# Reading an antibody interface with fructose-6-phosphate aldolase

The starting design is an antibody Fv that sets loops from both chains against the strands and neighboring loops of a Bacteroidota fructose-6-phosphate aldolase. All structures and outcomes here are model predictions, not experimental results.

Target: MYIIKVKGKAKIPDYIQLRDDNFVLIAYFRADRPLKNLDKYGLEGKEEALQEVINQLPFGKIQALDI

Starting design: VH: EVQLVESGGGLVQPGGSLRLSCAASGFTLSDFDTNWVRQAPGKGLEWVGEIYSKSLWGTTHYAESVKGRFTISRDDSKNSLYLQMNSLKTEDTAVYYCARLRVDYFTDDPDLWYESPWGQGTTVTVSS VL: DIVMTQTPLSLSVTPGQPASISCKSSQSLGEDDEGMVLNWVLQKPGQSPQRLIYESSNRDSGVPDRFSGSGSGTDFTLKISRVEAEDVGVYYCMQHLRLTTFGQGTKLEIK

Backbone model:
């Protein structure tokens, strides 16, 4: 699974993309809101670990997500 | 000033092959995801497939209806996209567009993120 | 695969009147209210398609402010507050979560 942080513009907040191993987009959600419904991405119970990754993630750079 | 131009359409028999081209200008094609979309006569738009930007290693994806028969490629030296169509069927008859469909945030130049060029289309007719 | 269903498939509108087009997905397109993977495309008669609305609610450059998009989850709407003659064409929603699919299209005509 891969993750990328998308920089917002003007009034648009920053966003997160999750992508599968073939880089297909599987999730696209706001970076500034509490994480929810992660079970459908196989990340149930990993809200804190994912939030820590998001907080440290640079913008516009795809990165492997192995949490 | 961003532009896509398709070419290579024509009349071909079922089981035949055809190669479509899409030339890009005003932007570097490999910086963005690019799509092939088709429209059968009197029908709606159908996504055919895409090639991802070089930031995603040019990974390709296809609609189930064309998988195994169609191949998308990109030639960075010509700033051009290609659709190789093999084993053509009558249901492949359509106008074929190349297009940037969505906003892509992979470059350092945000002025190009929101461009959504479509070509004028090239017609493929598969008829016995 | 995510199926996009548009209603109505055709509408005929008196100039100056509003129009509303619904687009429903077979599964949720996101957890946010912004609909980041949902776009609207217009194909005017005899022309190539062109993107009208990106990320559910953002108008592309040159799109009049009488066009507005909204929605989230599975339910999305395109509204035209006052239809003009130049608005005729076929409107498609499209989504790009788990690859790309289009709705069937909604033909807008002036009566």
């Amino acid at each position: 699974m891969y993750i990328i942080k998308v920089k917002g513009k003007a009034k648009i907040p920053d966003y997160i993309q999750l992508r599968d191993d073939n880089f297909v987009l599987i999730a696209y959600f706001r970076a500034d809101r509490p994480l929810k419904n992660l079970d459908k991405y196989g990340l149930e119970g990993k809200e804190e670990a994912l939030q820590e990754v998001i907080n440290q993630l640079p913008f516009g750079k795809i990165q492997a997500l192995d949490i | 000033e961003v532009q896509l131009v398709e070419s290579g359409g024509g009349l071909v028999q079922p089981g035949g092959s055809l190669r479509l081209s899409c030339a890009a200008s005003g932007f570097t094609l490999s910086d963005f995801d690019t799509n092939w979309v088709r429209q059968a006569p009197g029908k709606g738009l159908e996504w055919v497939g895409e090639i991802y930007s070089k930031s995603l290693w040019g990974t390709t994806h296809y609609a189930e209806s064309v998988k195994g028969r169609f191949t998308i490629s990109r030639d960075d030296s010509k700033n051009s996209l290609y659709l190789q169509m093999n084993s053509l069927k009558t249901e492949d008859t359509a106008v074929y567009y190349c297009a940037r469909l969505r906003v892509d945030y992979f470059t350092d130049d945000p002025d190009l993120w929101y461009e959504s060029p479509w070509g004028q289309g090239t017609t493929v007719t598969v008829s016995s | 695969d995510i199926v996009m269903t548009q209603t109505p498939l055709s509408l005929s509108v008196t100039p100056g009147q509003p129009a509303s087009i619904s687009c429903k997905s077979s599964q949720s397109l996101g957890e946010d209210d912004e609909g980041m993977v949902l776009n609207w495309v217009l194909q005017k008669p005899g022309q190539s398609p062109q993107r009208l609305i990106y990320e559910s609610s953002n108008r592309d450059s040159g799109v009049p402010d009488r066009f507005s998009g909204s929605g989230s989850g599975t339910d999305f709407t395109l509204k035209i507050s006052r239809v003009e003659a130049e608005d005729v064409g076929v409107y498609y929603c499209m989504q790009h979560l788990r690859l790309t699919t289009f709705g069937q299209g909604t033909k807008l005509e002036i009566k």

Numbering is sequential along each chain, not by an antibody scheme. Binder residues are marked heavy or light, and unmarked residues belong to the target.

Heavy CDR-H2 gathers around Phe23 and Ile62, while CDR-H3 reaches Ile4, Val6 and Lys9. Light CDR-L1 meets Tyr15, Tyr28 and several basic residues, and CDR-L3 lies along Val24 to Ile26. Each trial changes the parent, the best design so far.

## Trial 1

Judge light L97F with light R98Y: does binding drop?

Prediction: Yes, sharply, so the parent stays. Light Leu97 rests against Leu25 and Ile26, and light Arg98 makes a backbone-to-backbone hydrogen bond with Leu25. With two aromatic rings here, the binder cannot be placed reliably. Crowding is a possible cause.

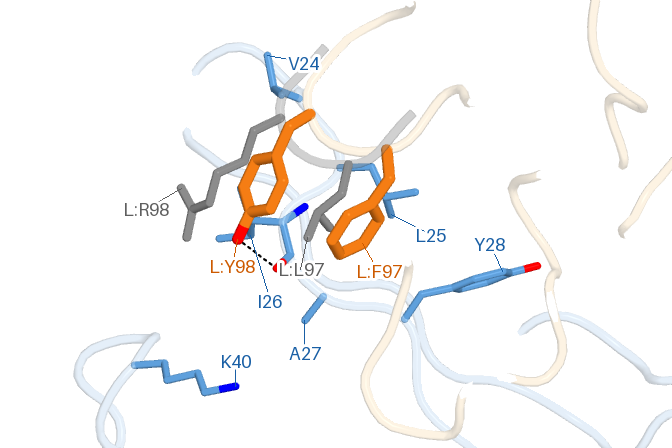
Light L97F and R98Y near Leu25 and Ile26, with old side chains gray, new ones orange and target residues blue. Each close-up shows one of several predicted models, with close polar atoms joined by dashes; the text counts only contacts that most of the models share.

## Trial 2

Would passing over heavy L56V with light L97I mean missing a better binder?

Prediction: No, binding declines. Heavy Val56 keeps leucine's contacts with Arg19, Phe23 and Ile62, and light Ile97 adds Ala27 to its neighbors. These contacts do not explain the decline.

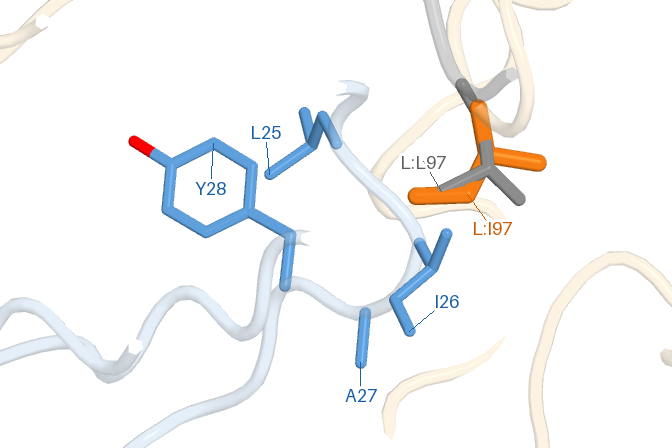
Light L97I beside Leu25, Ile26 and Ala27.

## Trial 3

Would light E55Y make the binder better?

Prediction: Probably, yes, and it becomes the parent. The CDR-L2 glutamate only grazes Tyr28, whereas tyrosine lies against Ile12, Tyr15 and Tyr28 and hydrogen-bonds to Tyr28. A ring with a polar tip seems well suited to this largely aromatic patch.

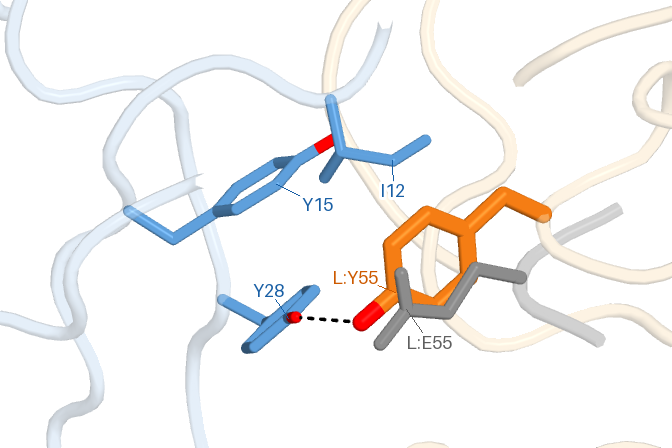
Light E55Y with Ile12, Tyr15 and Tyr28.

## Trial 4

Consider heavy W113D with light L97I: does binding fall?

Prediction: No, it holds about steady, and the parent stays. Heavy Trp113 covers Lys7, Gly8 and Lys9, which aspartate lets go, while light Ile97 keeps Leu25 and Ile26. The tryptophan's contacts may be worth little.

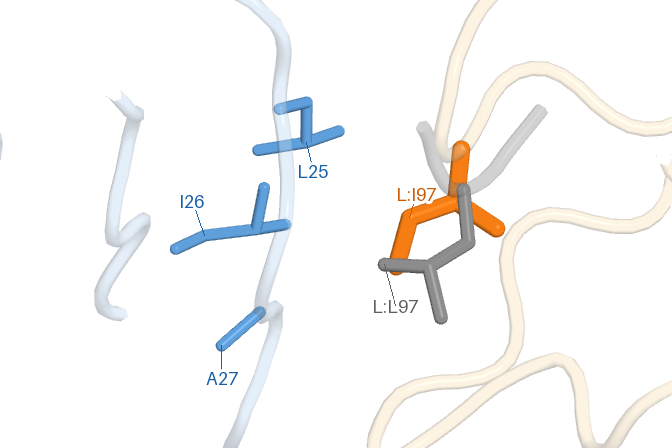
Light L97I near Leu25, Ile26 and Ala27.

## Trial 5

If we skip heavy L56Y with light R98F, do we miss a better binder?

Prediction: No, binding declines steeply. Heavy Tyr56 keeps leucine's neighbors and adds a hydrogen bond to Arg19, and light Phe98 preserves the backbone bond to Leu25. Light Glu34 loses a salt bridge to Arg33, but the contacts hardly account for so large a fall.

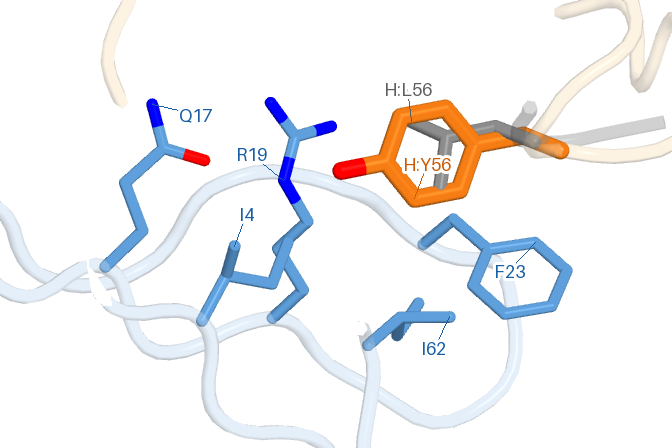
Heavy L56Y with Arg19, Phe23 and Ile62.

## Trial 6

Would light E34W with light L97V improve the binder?

Prediction: Probably not; it looks worse. Light Trp34 trades the Arg33 salt bridge for contact with Ile12, Pro13 and Tyr15. The shorter light Val97 loses Ile26 and scarcely reaches Leu25, and the neighboring backbone bond to Leu25 disappears. Either change could be responsible.

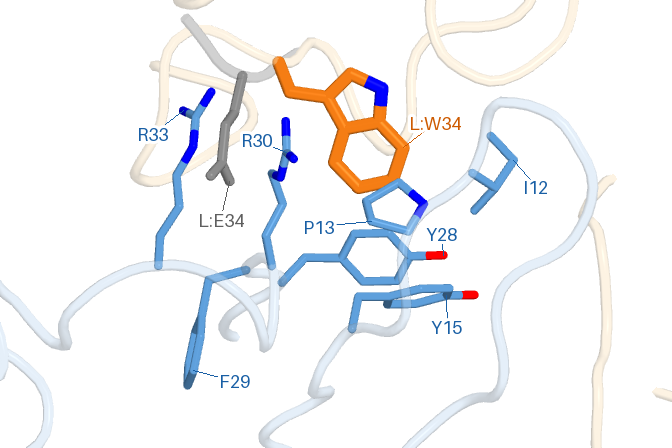
Light E34W amid Ile12, Tyr15, Arg30 and Arg33.

## Trial 7

Judge light E31Y with light D32W: does binding drop?

Prediction: Yes, it drops. Light Glu31 hydrogen-bonds to Asn37 and pairs with Lys40, while tyrosine finds no lasting partner. Light position 32 stays marginal either way. Removing two acids beside a basic surface probably costs electrostatic attraction.

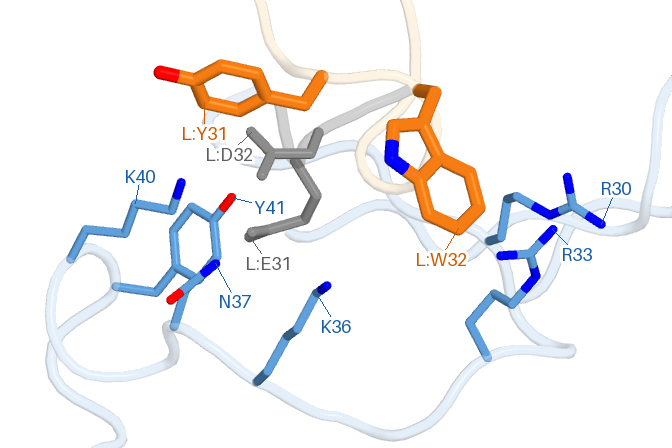
Light E31Y and D32W near Arg33, Asn37 and Lys40.

## Trial 8

Would leaving out light M36D with light R98M cost us a better binder?

Prediction: No, binding weakens. Light Met36 leans on Tyr15 and Tyr28, but aspartate, short and charged, holds neither ring. Light Met98 also loses the backbone bond to Leu25, so both changes are suspects.

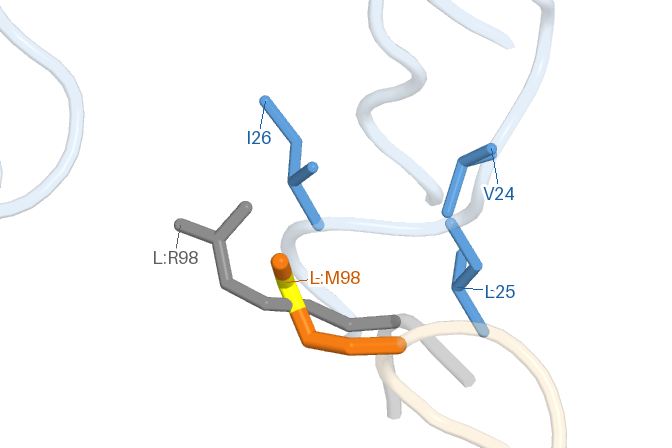
Light R98M beside Val24, Leu25 and Ile26.

## Trial 9

Would light E34D with light M36P make the binder better?

Prediction: Probably, yes, and both carry forward. Light Asp34 hydrogen-bonds to Tyr15 and forms a salt bridge with Arg30 in place of Arg33. Light Pro36 keeps methionine's contact with Tyr15 and Tyr28 and may stiffen CDR-L1. The credit cannot be divided between them.

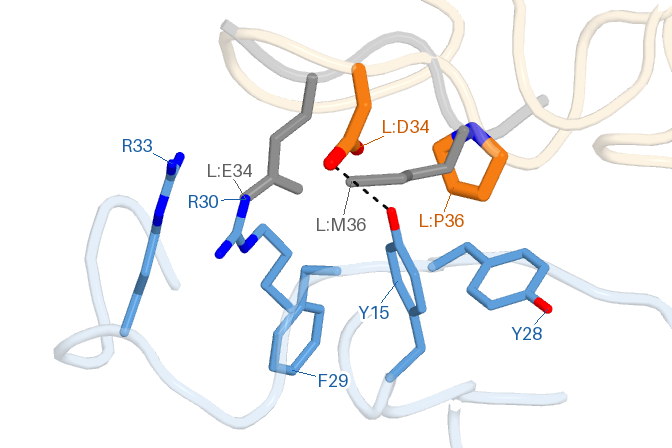
Light E34D and M36P with Tyr15, Tyr28, Arg30 and Arg33.

## Trial 10

Consider heavy L56Q: does binding fall?

Prediction: Yes, a long way. Heavy Leu56 nestles against Phe23 and Ile62, and with glutamine no dependable arrangement of the complex emerges. The two side chains are similar in size, which suggests that this hydrophobic spot tolerates a polar amide poorly.

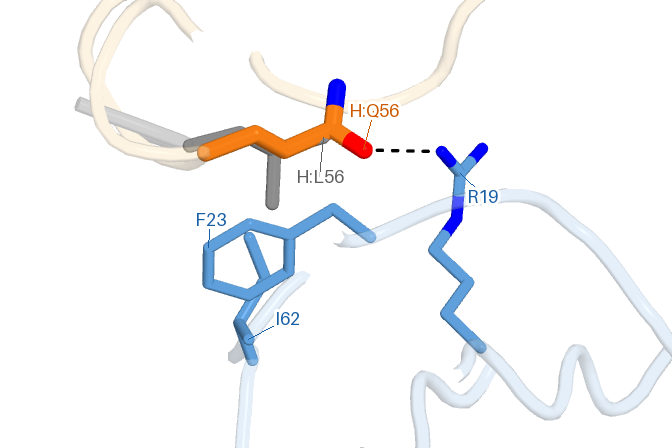
Heavy L56Q near Arg19, Phe23 and Ile62.

## Trial 11

If we set aside light D34N, do we miss a better binder?

Prediction: No, it binds about the same, so aspartate stays. Asparagine gives up the Arg30 salt bridge but has a backbone hydrogen bond with Tyr15. Light Asp32 now also bonds to Tyr15, so small rearrangements may offset the lost charge.

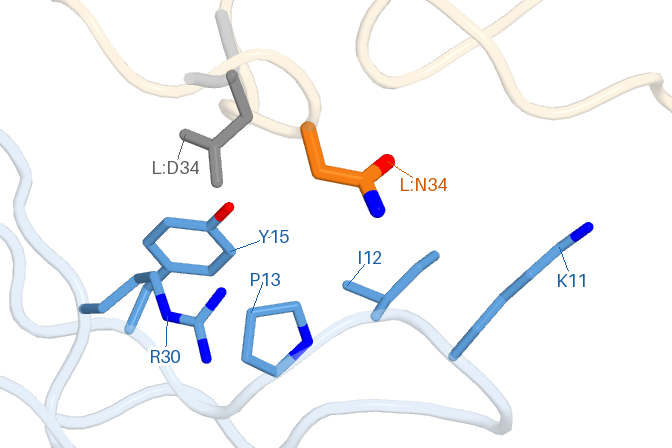
Light D34N with Tyr15 and Arg30.

## Trial 12

Would heavy T59Y with light R98S improve the binder?

Prediction: Probably not; it looks worse. Heavy Tyr59 keeps Phe23 and also reaches Asn22. Light Ser98 retains the backbone bond to Leu25 but loses arginine's contact with Ile26. That loss may matter, though neither change is tested alone.

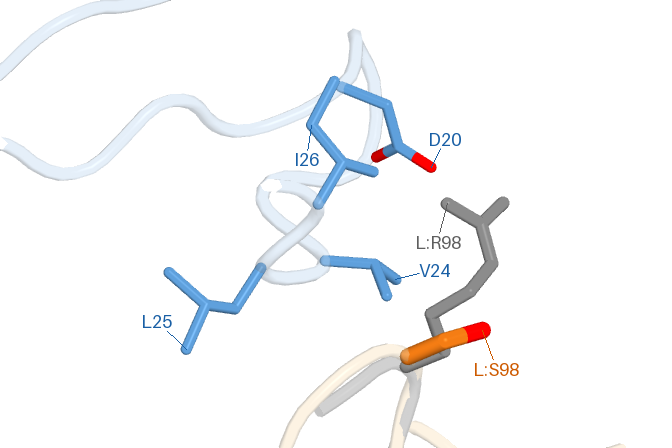
Light R98S beside Val24, Leu25 and Ile26.

## Trial 13

Judge heavy W113R with light S56R: does binding drop?

Prediction: No, it climbs, and this becomes the parent. Where tryptophan simply rests on Lys7, heavy Arg113 hydrogen-bonds to its backbone. Light Arg56, like the serine before it, makes no lasting contact. Elsewhere, heavy Thr107 gains Phe59 and light Tyr55 and His96 settle against Tyr28, while light Asp34 loses its salt bridge. The benefit may therefore be partly indirect, and neither change can claim it alone.

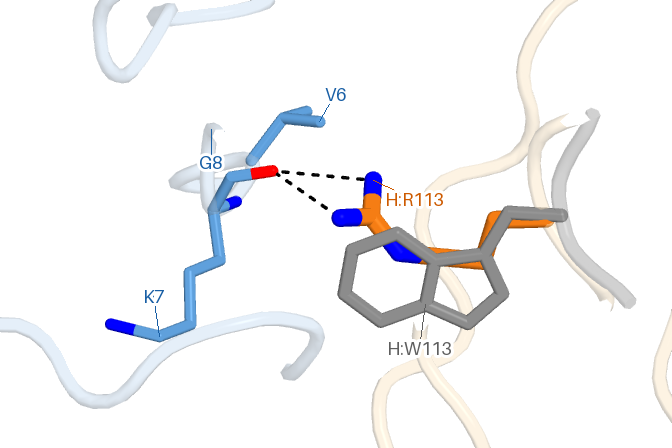
Heavy W113R with Val6, Lys7 and Gly8.

## Trial 14

Would passing over heavy Y52A mean missing a better binder?

Prediction: No, binding declines. Heavy Tyr52 sits against Phe23, which alanine cannot reach. Heavy Leu56 also slips from Arg19, and heavy His61 no longer rests on Asn22, suggesting that the ring helps organize this cluster.

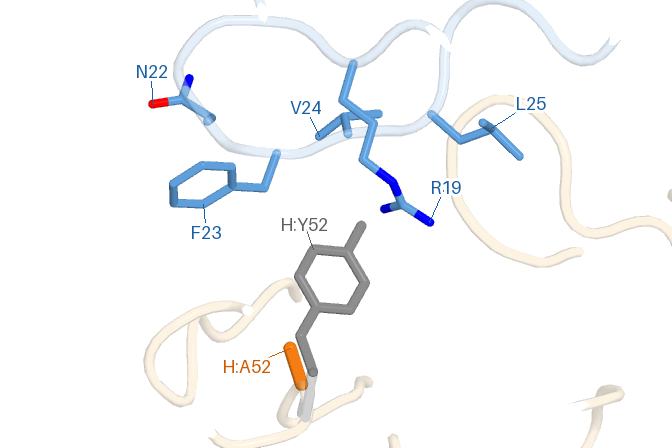
Heavy Y52A near Arg19, Asn22 and Phe23.

## Trial 15

Would heavy L56F with light D34Q make the binder better?

Prediction: Probably not; it looks far worse. Heavy Phe56 adds contact with Ile4, but heavy Trp57 loses Ile62, and light Gln34 loses aspartate's bond to Tyr15. Together with trial 5, this hints that a ring is too bulky at heavy position 56, though both trials include a second change.

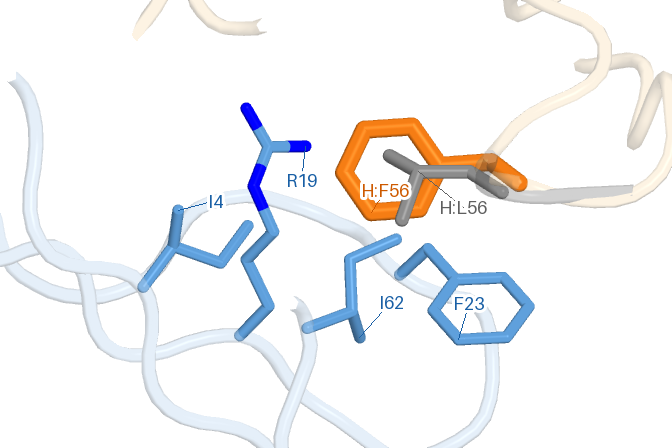
Heavy L56F with Ile4, Arg19, Phe23 and Ile62.

## Trial 16

Consider light L38F with light Y55E: does binding fall?

Prediction: Yes, sharply. Light position 38 has no stable target contact before or after. Light Glu55 merely brushes Ile12 and Tyr28, giving up Tyr15 and the hydrogen bond to Tyr28. Trial 3 points to the missing tyrosine as a likely cause, although the phenylalanine may contribute.

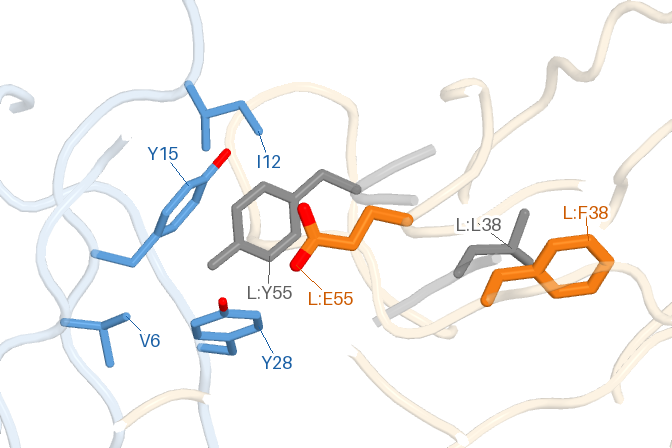
Light Y55E and L38F with Ile12, Tyr15 and Tyr28.

## Trial 17

If we skip light Y55L, do we miss a better binder?

Prediction: No, binding weakens. Leucine still touches Tyr28 but cannot hydrogen-bond to it, and it loses Ile12 and Tyr15. Hydrophobicity alone appears insufficient without tyrosine's reach and hydroxyl.

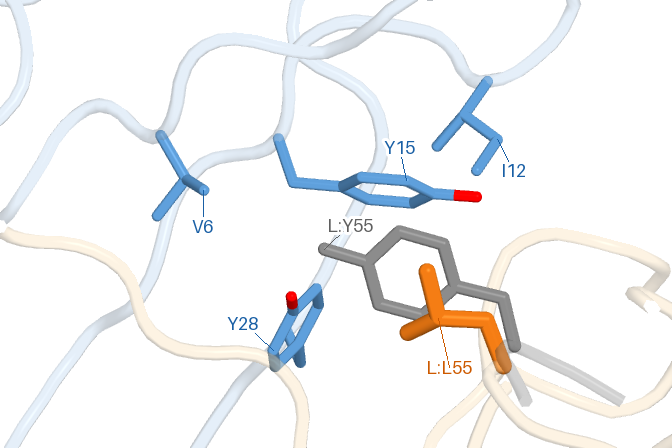
Light Y55L near Ile12, Tyr15 and Tyr28.

## What this target wants

The best design comes from trial 13 and is predicted to bind far better than the start. It carries heavy W113R and light E34D, M36P, E55Y and S56R.

Final design: VH: EVQLVESGGGLVQPGGSLRLSCAASGFTLSDFDTNWVRQAPGKGLEWVGEIYSKSLWGTTHYAESVKGRFTISRDDSKNSLYLQMNSLKTEDTAVYYCARLRVDYFTDDPDLRYESPWGQGTTVTVSS VL: DIVMTQTPLSLSVTPGQPASISCKSSQSLGEDDDGPVLNWVLQKPGQSPQRLIYYRSNRDSGVPDRFSGSGSGTDFTLKISRVEAEDVGVYYCMQHLRLTTFGQGTKLEIK

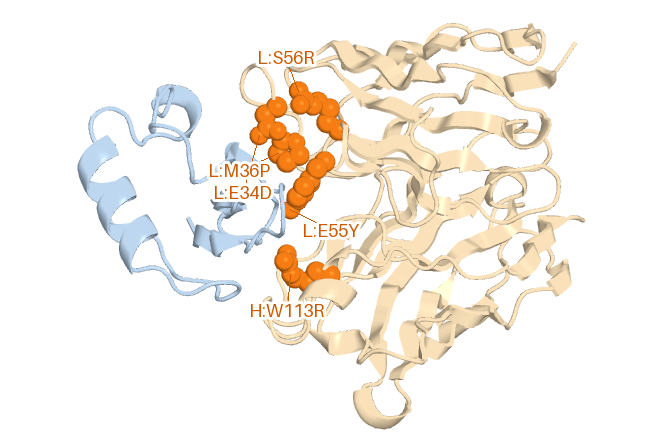
The final complex, with the target pale blue, the binder pale orange and side chains that differ from the start as orange spheres.

The predictions favor a close fit to two largely hydrophobic patches. Around Phe23 and Ile62, that means leucine at heavy 56 and a ring at heavy 52, alongside heavy Trp57. Against Ile12, Tyr15 and Tyr28, it means tyrosine at light 55, supported by a nonpolar residue such as proline at light 36 and a short polar one, aspartate or asparagine, at light 34.

They also favor keeping light Leu97 and Arg98 along Leu25 and Ile26, and the acids at light 31 and 32 near the basic edge. Heavy 113 seems more tolerant, with arginine offering a bond to the Lys7 backbone.

The predictions argue against glutamine at heavy 56 and against losing the ring at heavy 52 or light 55. Less certainly, since the changes come in pairs, they disfavor rings at heavy 56 and light 97 and 98, even where a larger side chain touches more of the target.